Q: The target is an N-acetyltransferase from Cryobacterium, with this sequence: MAHEFAHEPDDRRYTLRVDGQLACIVDYAINGNIIALTRTYTQPPQRGHGYAAELVEFAVTDIEATTDYRIVSSCWYVSAWFERHPERTGLLAR

The starting design is a 93-residue minibinder: VNFGGDYGPELRSPEEVLEFARDIAQALRETRSEDVFEVWASAFHEALDHALDIFRDERLAREVENILYRALGRRRAERVIAKFYEERRRRLQ

In silico complex, binder last:
């Protein structure tokens, strides 16, 4: 299974494609030094494989590595993800 | 709003259905890529599924549809909604 992660900054999103098919999206919005992760969605046929968690991990890692932004969790899934990854909560906005 | 991540949205009330529908309608309005548009359209269909199949509430479904008409205008909203009812009819056969 070929997992292709991408950051599409012109469209303010991160995507995961599996075997060429778009499986999962994370949308974001930037305001000042804050990046808000606003939507996380996995297409129904692609559910149950942990793809949303993989994509959030990719996005958070990319933000950490490439920006000084602080993260705001603006959707339920991302908030739950940070609850499961407390070692990453230092990246959250105050 | 509960987008569900790996397991689909969990919408526990009509109010949550409407909140989810408004958020997805905004995503649809903002999206210029066709394949991403179809992903968000599938998400919007889940709001309609909840209204009709979980809450069994046709008035709620109409409210959800109206949210999309306001966000996208008639032509694009009709395309998304018509596809939903076409696919739903096939599922019920």
């Amino acid at each position: 299974m070929a997992h292709e992660f991408a950051h599409e900054p012109d469209d303010r999103r991160y995507t995961l494609r599996v075997d060429g098919q778009l499986a999962c999206i994370v949308d974001y919005a930037i305001n000042g030094n804050i990046i808000a992760l606003t939507r996380t969605y996995t297409q129904p046929p692609q559910r149950g494989h942990g793809y949303a968690a993989e994509l959030v991990e990719f996005a958070v890692t990319d933000i950490e590595a490439t920006t000084d932004y602080r993260i705001v969790s603006s959707c339920w899934y991302v908030s739950a993800w940070f609850e499961r990854h407390p070692e990453r909560t230092g990246l959250l906005a105050r | 709003v509960n987008f569900g991540g790996d397991y689909g949205p969990e919408l526990r009330s009509p109010e949550e259905v409407l909140e989810f529908a408004r958020d997805i309608a905004q995503a649809l309005r903002e999206t210029r890529s066709e394949d991403v548009f179809e992903v968000w359209a599938s998400a919007f269909h889940e709001a309609l599924d909840h209204a009709l199949d979980i809450f069994r509430d046709e008035r709620l479904a109409r409210e959800v549809e109206n949210i999309l008409y306001r966000a996208l205008g008639r032509r694009r909203a009709e395309r998304v909604i018509a596809k939903f009812y076409e696919e739903r009819r096939r599922r019920l056969q």

Where do they meet?

A: Nothing here has been made or tested; all structures and binding effects are predictions. The site spans target strands carrying R13, R17, L22, I25, D27 and R39 to T42, a loop carrying R47 and G48, and helices carrying Y51, A52, W76 and Y77. The binder's opening loop runs from target W76 toward A52, its first helix meets R39, and its second helix crosses the strands to R47. The best design so far serves as the reference, beginning with this one.

Q: Binder G5, in the opening loop, makes a backbone hydrogen bond to target T42. What happens to predicted binding if we go with G5I?

A: It is expected to get weaker. The isoleucine finds no lasting partner, and binder N2, F3 and D6 each lose a contact, although binder R32 gains a hydrogen bond to the backbone of target D10. The loop may need glycine's small size and flexibility to sit closely.

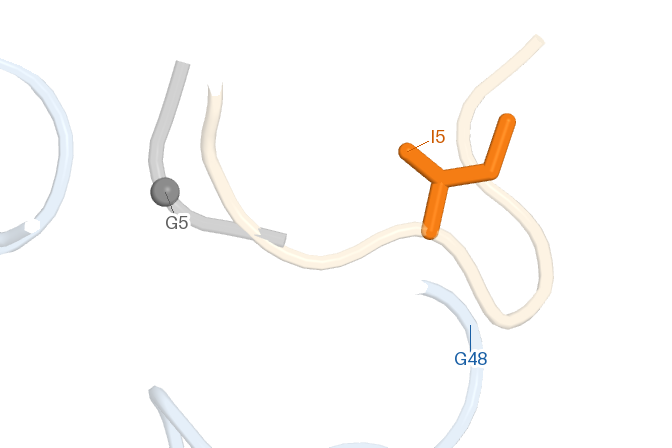
G5I near target G48, with the old binder overlaid on the new pose, the old side chain in gray, the new in orange and the target in blue. In every panel, a dashed line is a polar contact in that particular model; the description keeps to bonds found in a majority of the models.

Q: Binder E30 forms a salt bridge with target R39, while binder E46 pairs with target R47 and hydrogen-bonds to Y41. Before I put E30D+E46D on the order sheet, is it expected to hurt binding?

A: No, it is predicted to be essentially neutral, so the reference stays. Binder D46 keeps both interactions, while D30 loses its bridge, probably because aspartate is one carbon shorter. Binder Y7 and S42 pick up contacts with target G48 and Y41, respectively. Gains and losses could be cancelling.

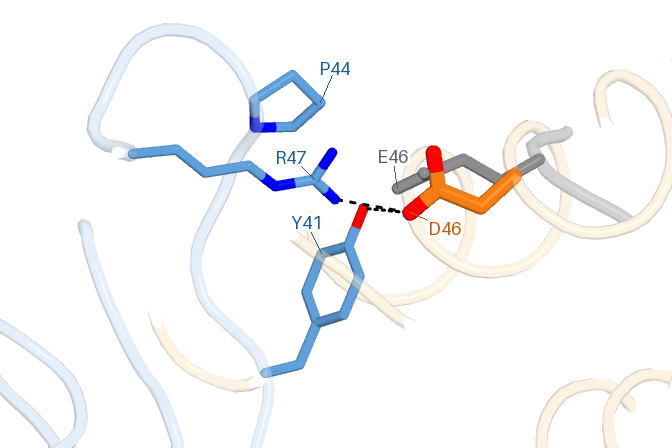
E46D beside target Y41, P44 and R47.

Q: Binder G4, in the loop, only grazes target W76 and Y77. Does G4Y undermine what the reference already does well?

A: Yes, predicted binding falls. The tyrosine rests against target R39 and T40, and binder D6 gains a hydrogen bond to target Y77, but binder F3 loses its hold on R39. The new ring seems to displace its neighbor, and may also restrict the loop.

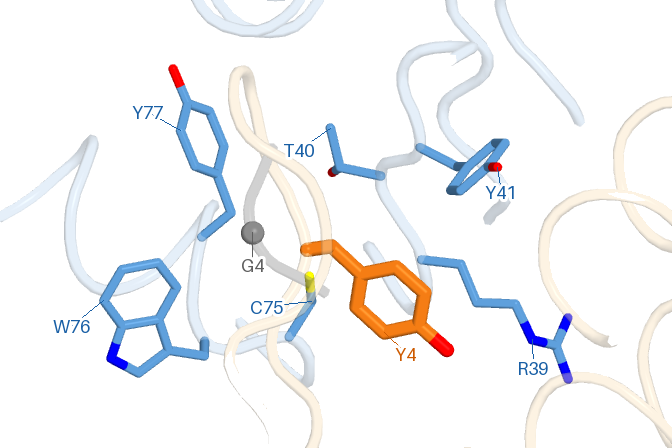
G4Y with target R39 to Y41 and C75 to Y77.

Q: Binder F3 leans on target R39, while binder D35 and E46 form salt bridges with target R17 and R47. Does predicted binding get worse or better with F3V+D35H+E46R?

A: Much worse, most likely. No reliable bound arrangement emerges, so there are no new contacts to describe. Removing both acids and placing an arginine opposite target R47 plausibly spoils the charge match, but no single change can be blamed.

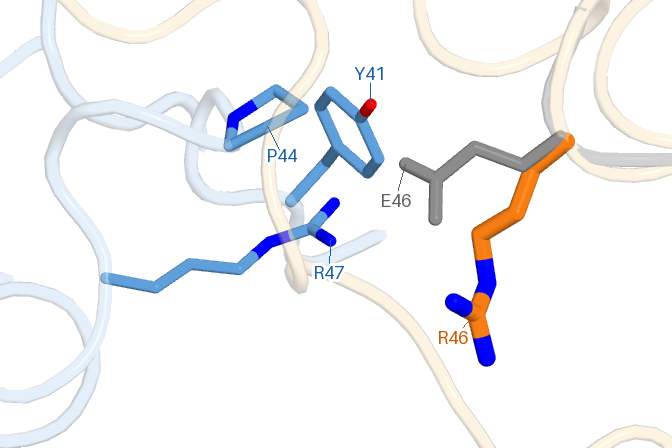
E46R, overlaid on the reference pose, with target Y41, P44 and R47.

Q: Binder N2 touches target W76, and binder A43, in the second helix, sits against target Y41 and makes a backbone hydrogen bond to it. Is N2W+A43V worth synthesizing if my goal is tighter binding?

A: No, it is predicted to bind far worse. The tryptophan merely brushes target C75, W76 and Y77, and the valine touches Y41 without the hydrogen bond. Binder F3 and V39 also lose contact with target R39 and L22, respectively. A branched side chain may crowd the helix against Y41, though the tryptophan could share responsibility.

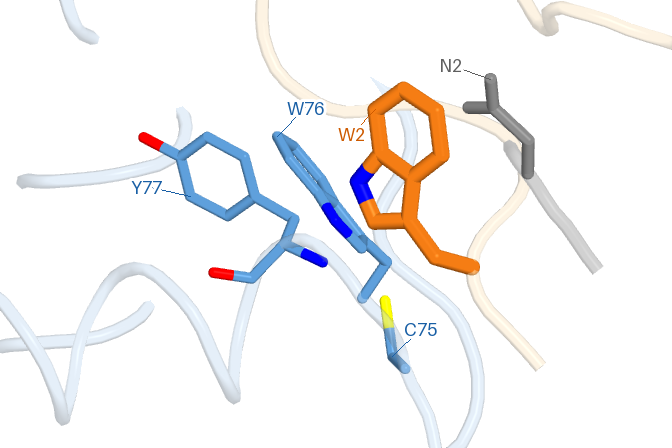
N2W near target C75, W76 and Y77, with the old binder overlaid on the new pose.

Q: Take that same alanine against target Y41. How does A43G affect the computed favorability of binding?

A: Predicted favorability goes down. Glycine keeps the backbone hydrogen bond but loses the packing against Y41. Alanine's methyl group probably fills a small space beside the ring, and alanine also supports a helix better than glycine does.

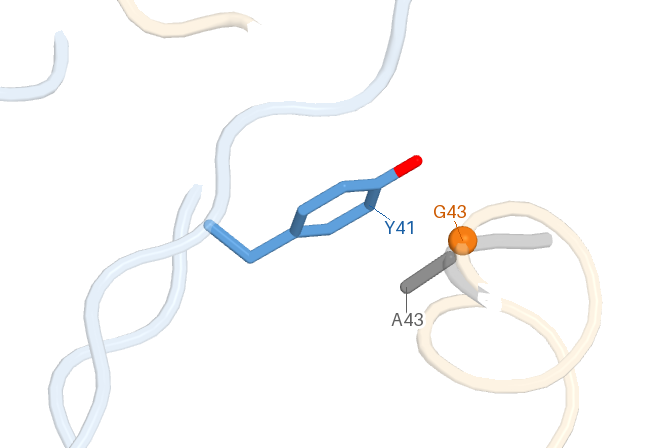
A43G beside target Y41.

Q: Binder D6 lies against target G50 and A52, hydrogen-bonds to the backbone of Y51 and A52, and pairs its own backbone with that of G48. What happens if we go with D6G?

A: Predicted binding weakens. The glycine only skims target T42, R47, A52 and Y77, and binder N2 comes off target W76. Aspartate suits the exposed backbone NH groups at the start of a helix, so it likely anchors the loop there in a way glycine cannot.

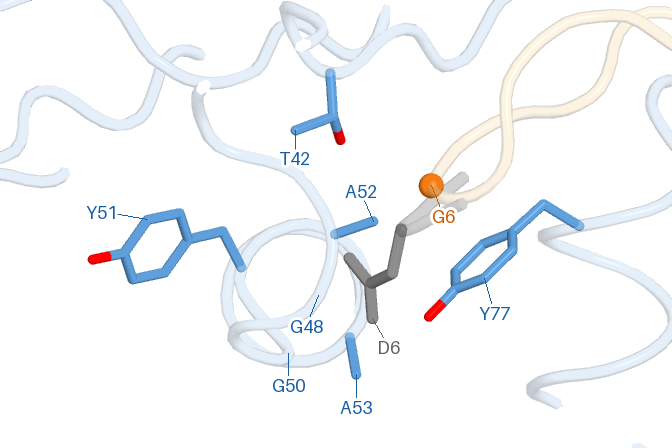
D6G among target T42, G48, G50 to A53 and Y77.

Q: In the second helix, binder V36 touches target R13 and I25, and binder V39 touches target L22, I25, Y41 and Q43. Suppose they change along with that aspartate. Before I order D6A+V36L+V39W, should I expect it to hurt?

A: Yes, predicted binding suffers badly, and the binder cannot be placed with confidence. The larger side chains may overfill a patch that valines fit, while alanine removes the loop's carboxylate. These effects cannot be separated here.

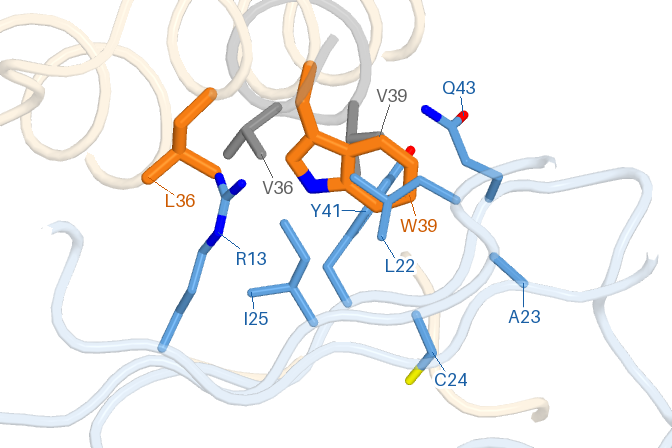
V39W and V36L with target R13, L22 to I25, Y41 and Q43.

Q: Binder Q26, in the first helix, hardly reaches target R39, while binder W40, in the second, lies against target I25, R39 and Y41. Does Q26E+W40K undermine the reference?

A: No, it builds on it: predicted binding improves, and this becomes the reference. Binder E26 has no stable contact. K40 still touches target I25 and forms a salt bridge with D27, despite sitting near the positive R13 and R39. Binder G5 gains backbone-to-backbone hydrogen bonds with target T40 and T42, and binder F3 reaches target Y41, while binder V36 leaves I25. The new bridge is a plausible cause, but neither change is seen alone.

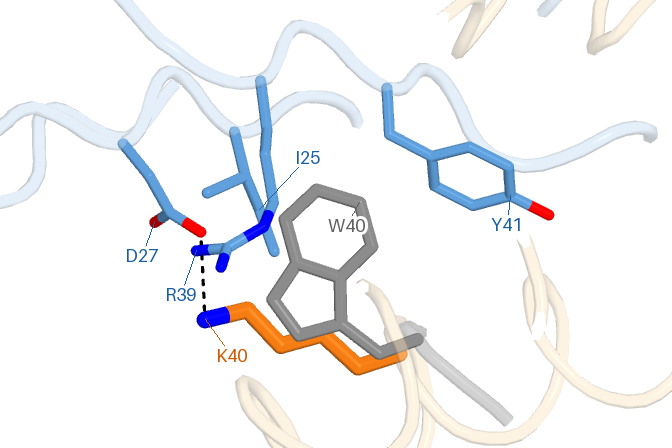
W40K with target I25, D27, R39 and Y41.

Q: Binder D35 pairs with target R17. Is binding predicted to get worse or better with D35E?

A: Most likely neither, so D35 stays. Glutamate keeps the bridge and touches target L22, but binder V36 loses that contact, and binder G5 loses its backbone pairing with target T40 and T42. Either acid appears able to serve R17.

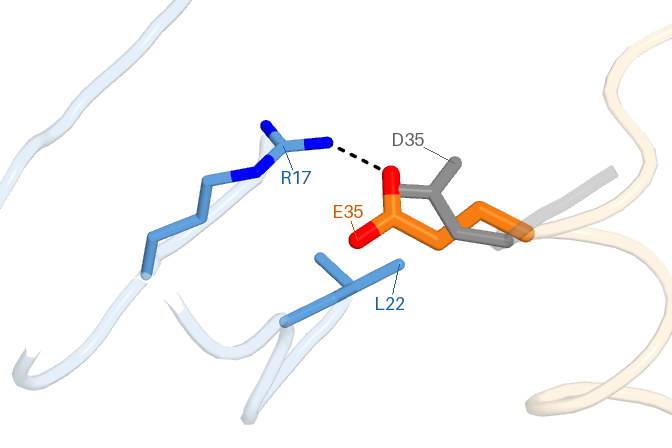
D35E beside target R17 and L22.

Q: Binder I24, in the first helix, has no consistent contact with the target. Would I24R be worth making for tighter binding?

A: No, the prediction is far worse, with no dependable placement of the binder. Arginine might disturb the binder's own packing in this sequence, but there are no contacts to explain the result.

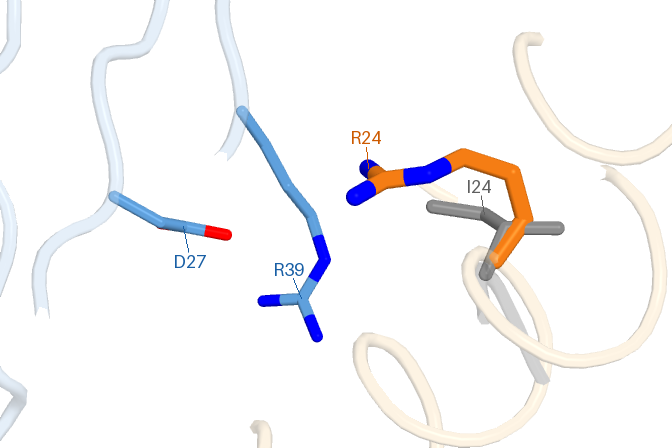
I24R, overlaid on the reference pose, with target D27 and R39.

Q: Binder D35 bridges to target R17, and binder E46 bridges to target R47 while touching and hydrogen-bonding to Y41. How does D35E+E46K affect the favorability of binding?

A: It is computed to go down. Binder E35 holds target R17 and touches L22, but K46 has no regular partner. Binder N2, V36 and K40 gain contacts, while F3 and G5 lose some. Since D35E alone is about neutral, the charge reversal opposite target R47 is the likely cause.

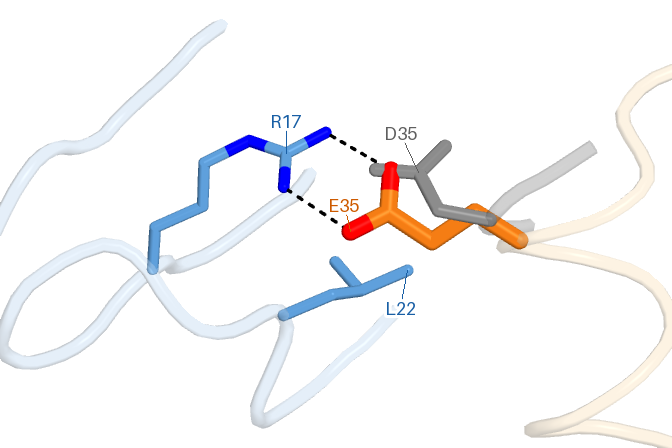
D35E with target R17 and L22.

Q: Binder Y7, in the loop, lightly brushes target R47, and binder V39 now rests on target L22, Y41 and Q43. What if we go with Y7D+V39Q?

A: Predicted binding gets much weaker, and the binder sits differently. Its D7 contacts target T42 and R47, hydrogen-bonding to T42 and the backbone of G48 and A52. Its Q39 bonds to target S79 and the backbone of S73, away from the valine's patch. Losing that nonpolar fit may release the helix, though either change could drive the move. New hydrogen bonds alone do not make a better design.

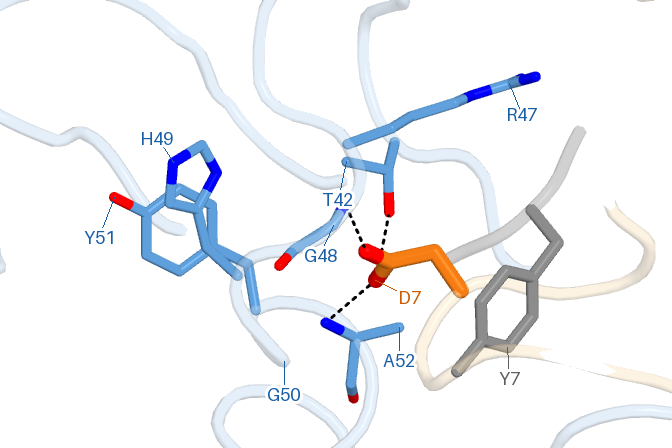
Y7D with target T42 and R47 to A52.

Q: Binder F3 lies against target R39 and Y41, while binder R22 and I24, in the first helix, make no lasting target contact. Before F3Y+R22L+I24R goes on the order sheet, does it hurt?

A: No, it is predicted to help, and all three changes join the reference. Binder Y3 only grazes target W76, and binder L22 has no settled contact. Binder R24 lies against target Y41, though near the like charge of R39. Binder Y7, D35 and V36 gain contacts with target G48, L22 and I25, respectively. Binder K40 is no longer close to target R13, and binder G5 loses its backbone pairing.

Because I24R alone is strongly unfavorable in the predictions, its effect evidently depends on its companions. Removing binder R22 might offset the added positive charge on that helix, but the contacts do not settle this.

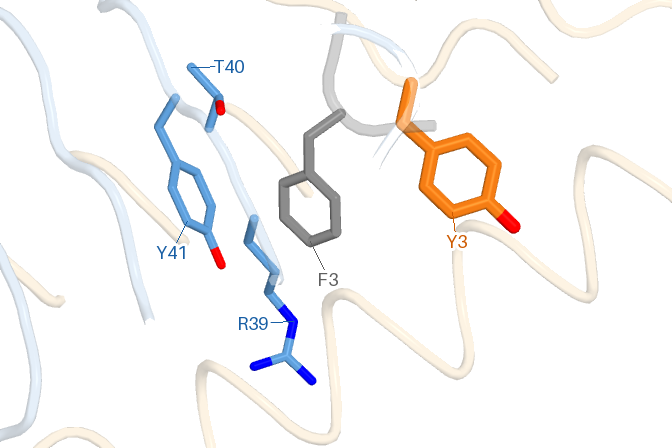
F3Y with target R39, T40 and Y41.

Q: In this reference, binder E46 makes just its salt bridge with target R47. Does E46D undermine that?

A: No, it builds on it, with better predicted binding, and becomes the reference. Binder D46 makes the same bridge, so the contacts alone do not explain the gain. A shorter acid may give up less freedom on pairing. The earlier neutral result involves E30D as well, in a different background, and either could mask a benefit.

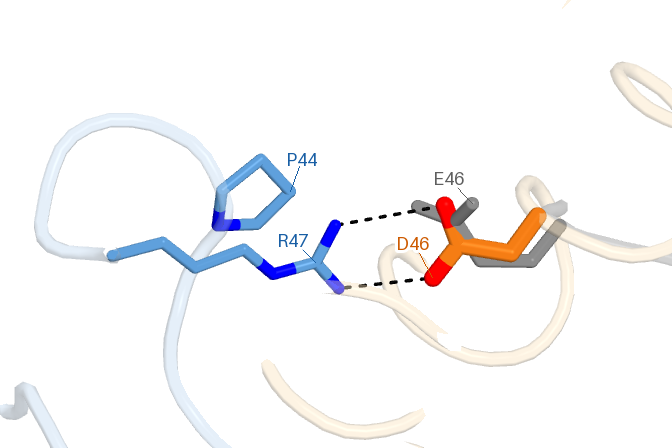
E46D beside target P44 and R47.

Q: Binder D46 now holds target R47. Does predicted binding get worse or better with D46N?

A: Far worse, most likely. Asparagine keeps no steady contact, and the binder shifts. Its N2, G5 and D6 lose interactions with target W76, T42 and G48, respectively, while its P9 moves onto W76. Asparagine is nearly aspartate's size but neutral, which points to the negative charge as what matters.

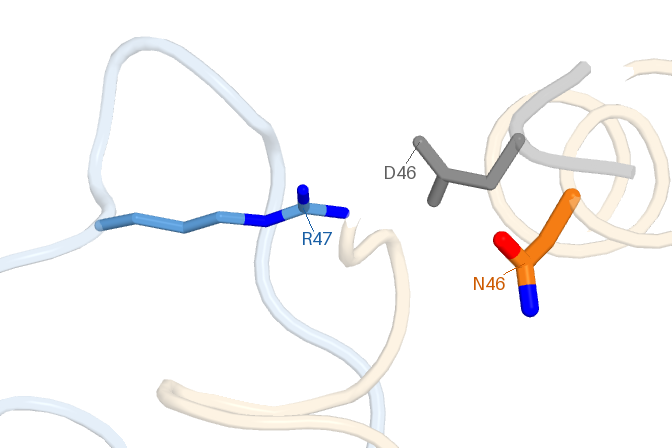
D46N beside target R47.

Q: Which design comes out best overall?

A: The one carrying F3Y+R22L+I24R+Q26E+W40K+E46D. It is predicted to bind far better than the start, and its interface is modelled with confidence. Its sequence is: VNYGGDYGPELRSPEEVLEFALDRAEALRETRSEDVFEVKASAFHDALDHALDIFRDERLAREVENILYRALGRRRAERVIAKFYEERRRRLQ

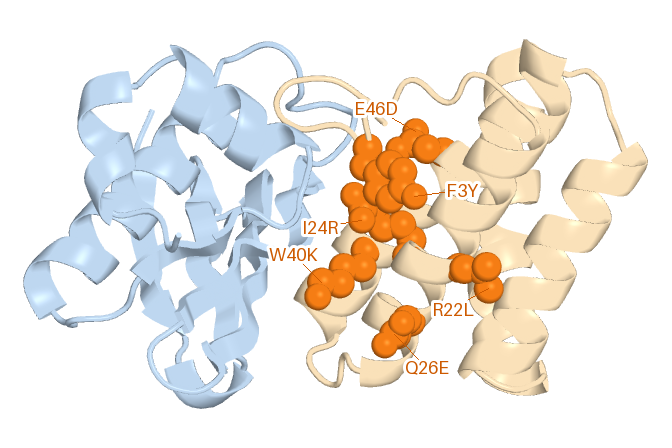
The whole final complex, with the target in pale blue, the binder in pale orange and the side chains that differ from the start as orange spheres.

Q: What does this target want from a binder?

A: The predictions favor matched charges along the binder's second helix: an acid at 35 for target R17, lysine at 40 for target D27, and an acid at 46, preferably aspartate, for target R47. Between them, they favor compact nonpolar residues, with valines at 36 and 39 over target L22 and I25 and alanine at 43 against Y41. In the opening loop, they favor glycines at 4 and 5 and aspartate at 6 for the backbone of target Y51 and A52. Binder D23 and A27 meet target R39, though neither is varied.

They disfavor bulk at those glycines, glycine at 6 or 43, and a neutral or positive residue at 46. Larger side chains at 36, 39 or 43, or a polar one at 39, look risky, although that evidence comes from combined changes. Keep the favored groups together: W40K is supported only alongside Q26E, and I24R only alongside F3Y and R22L.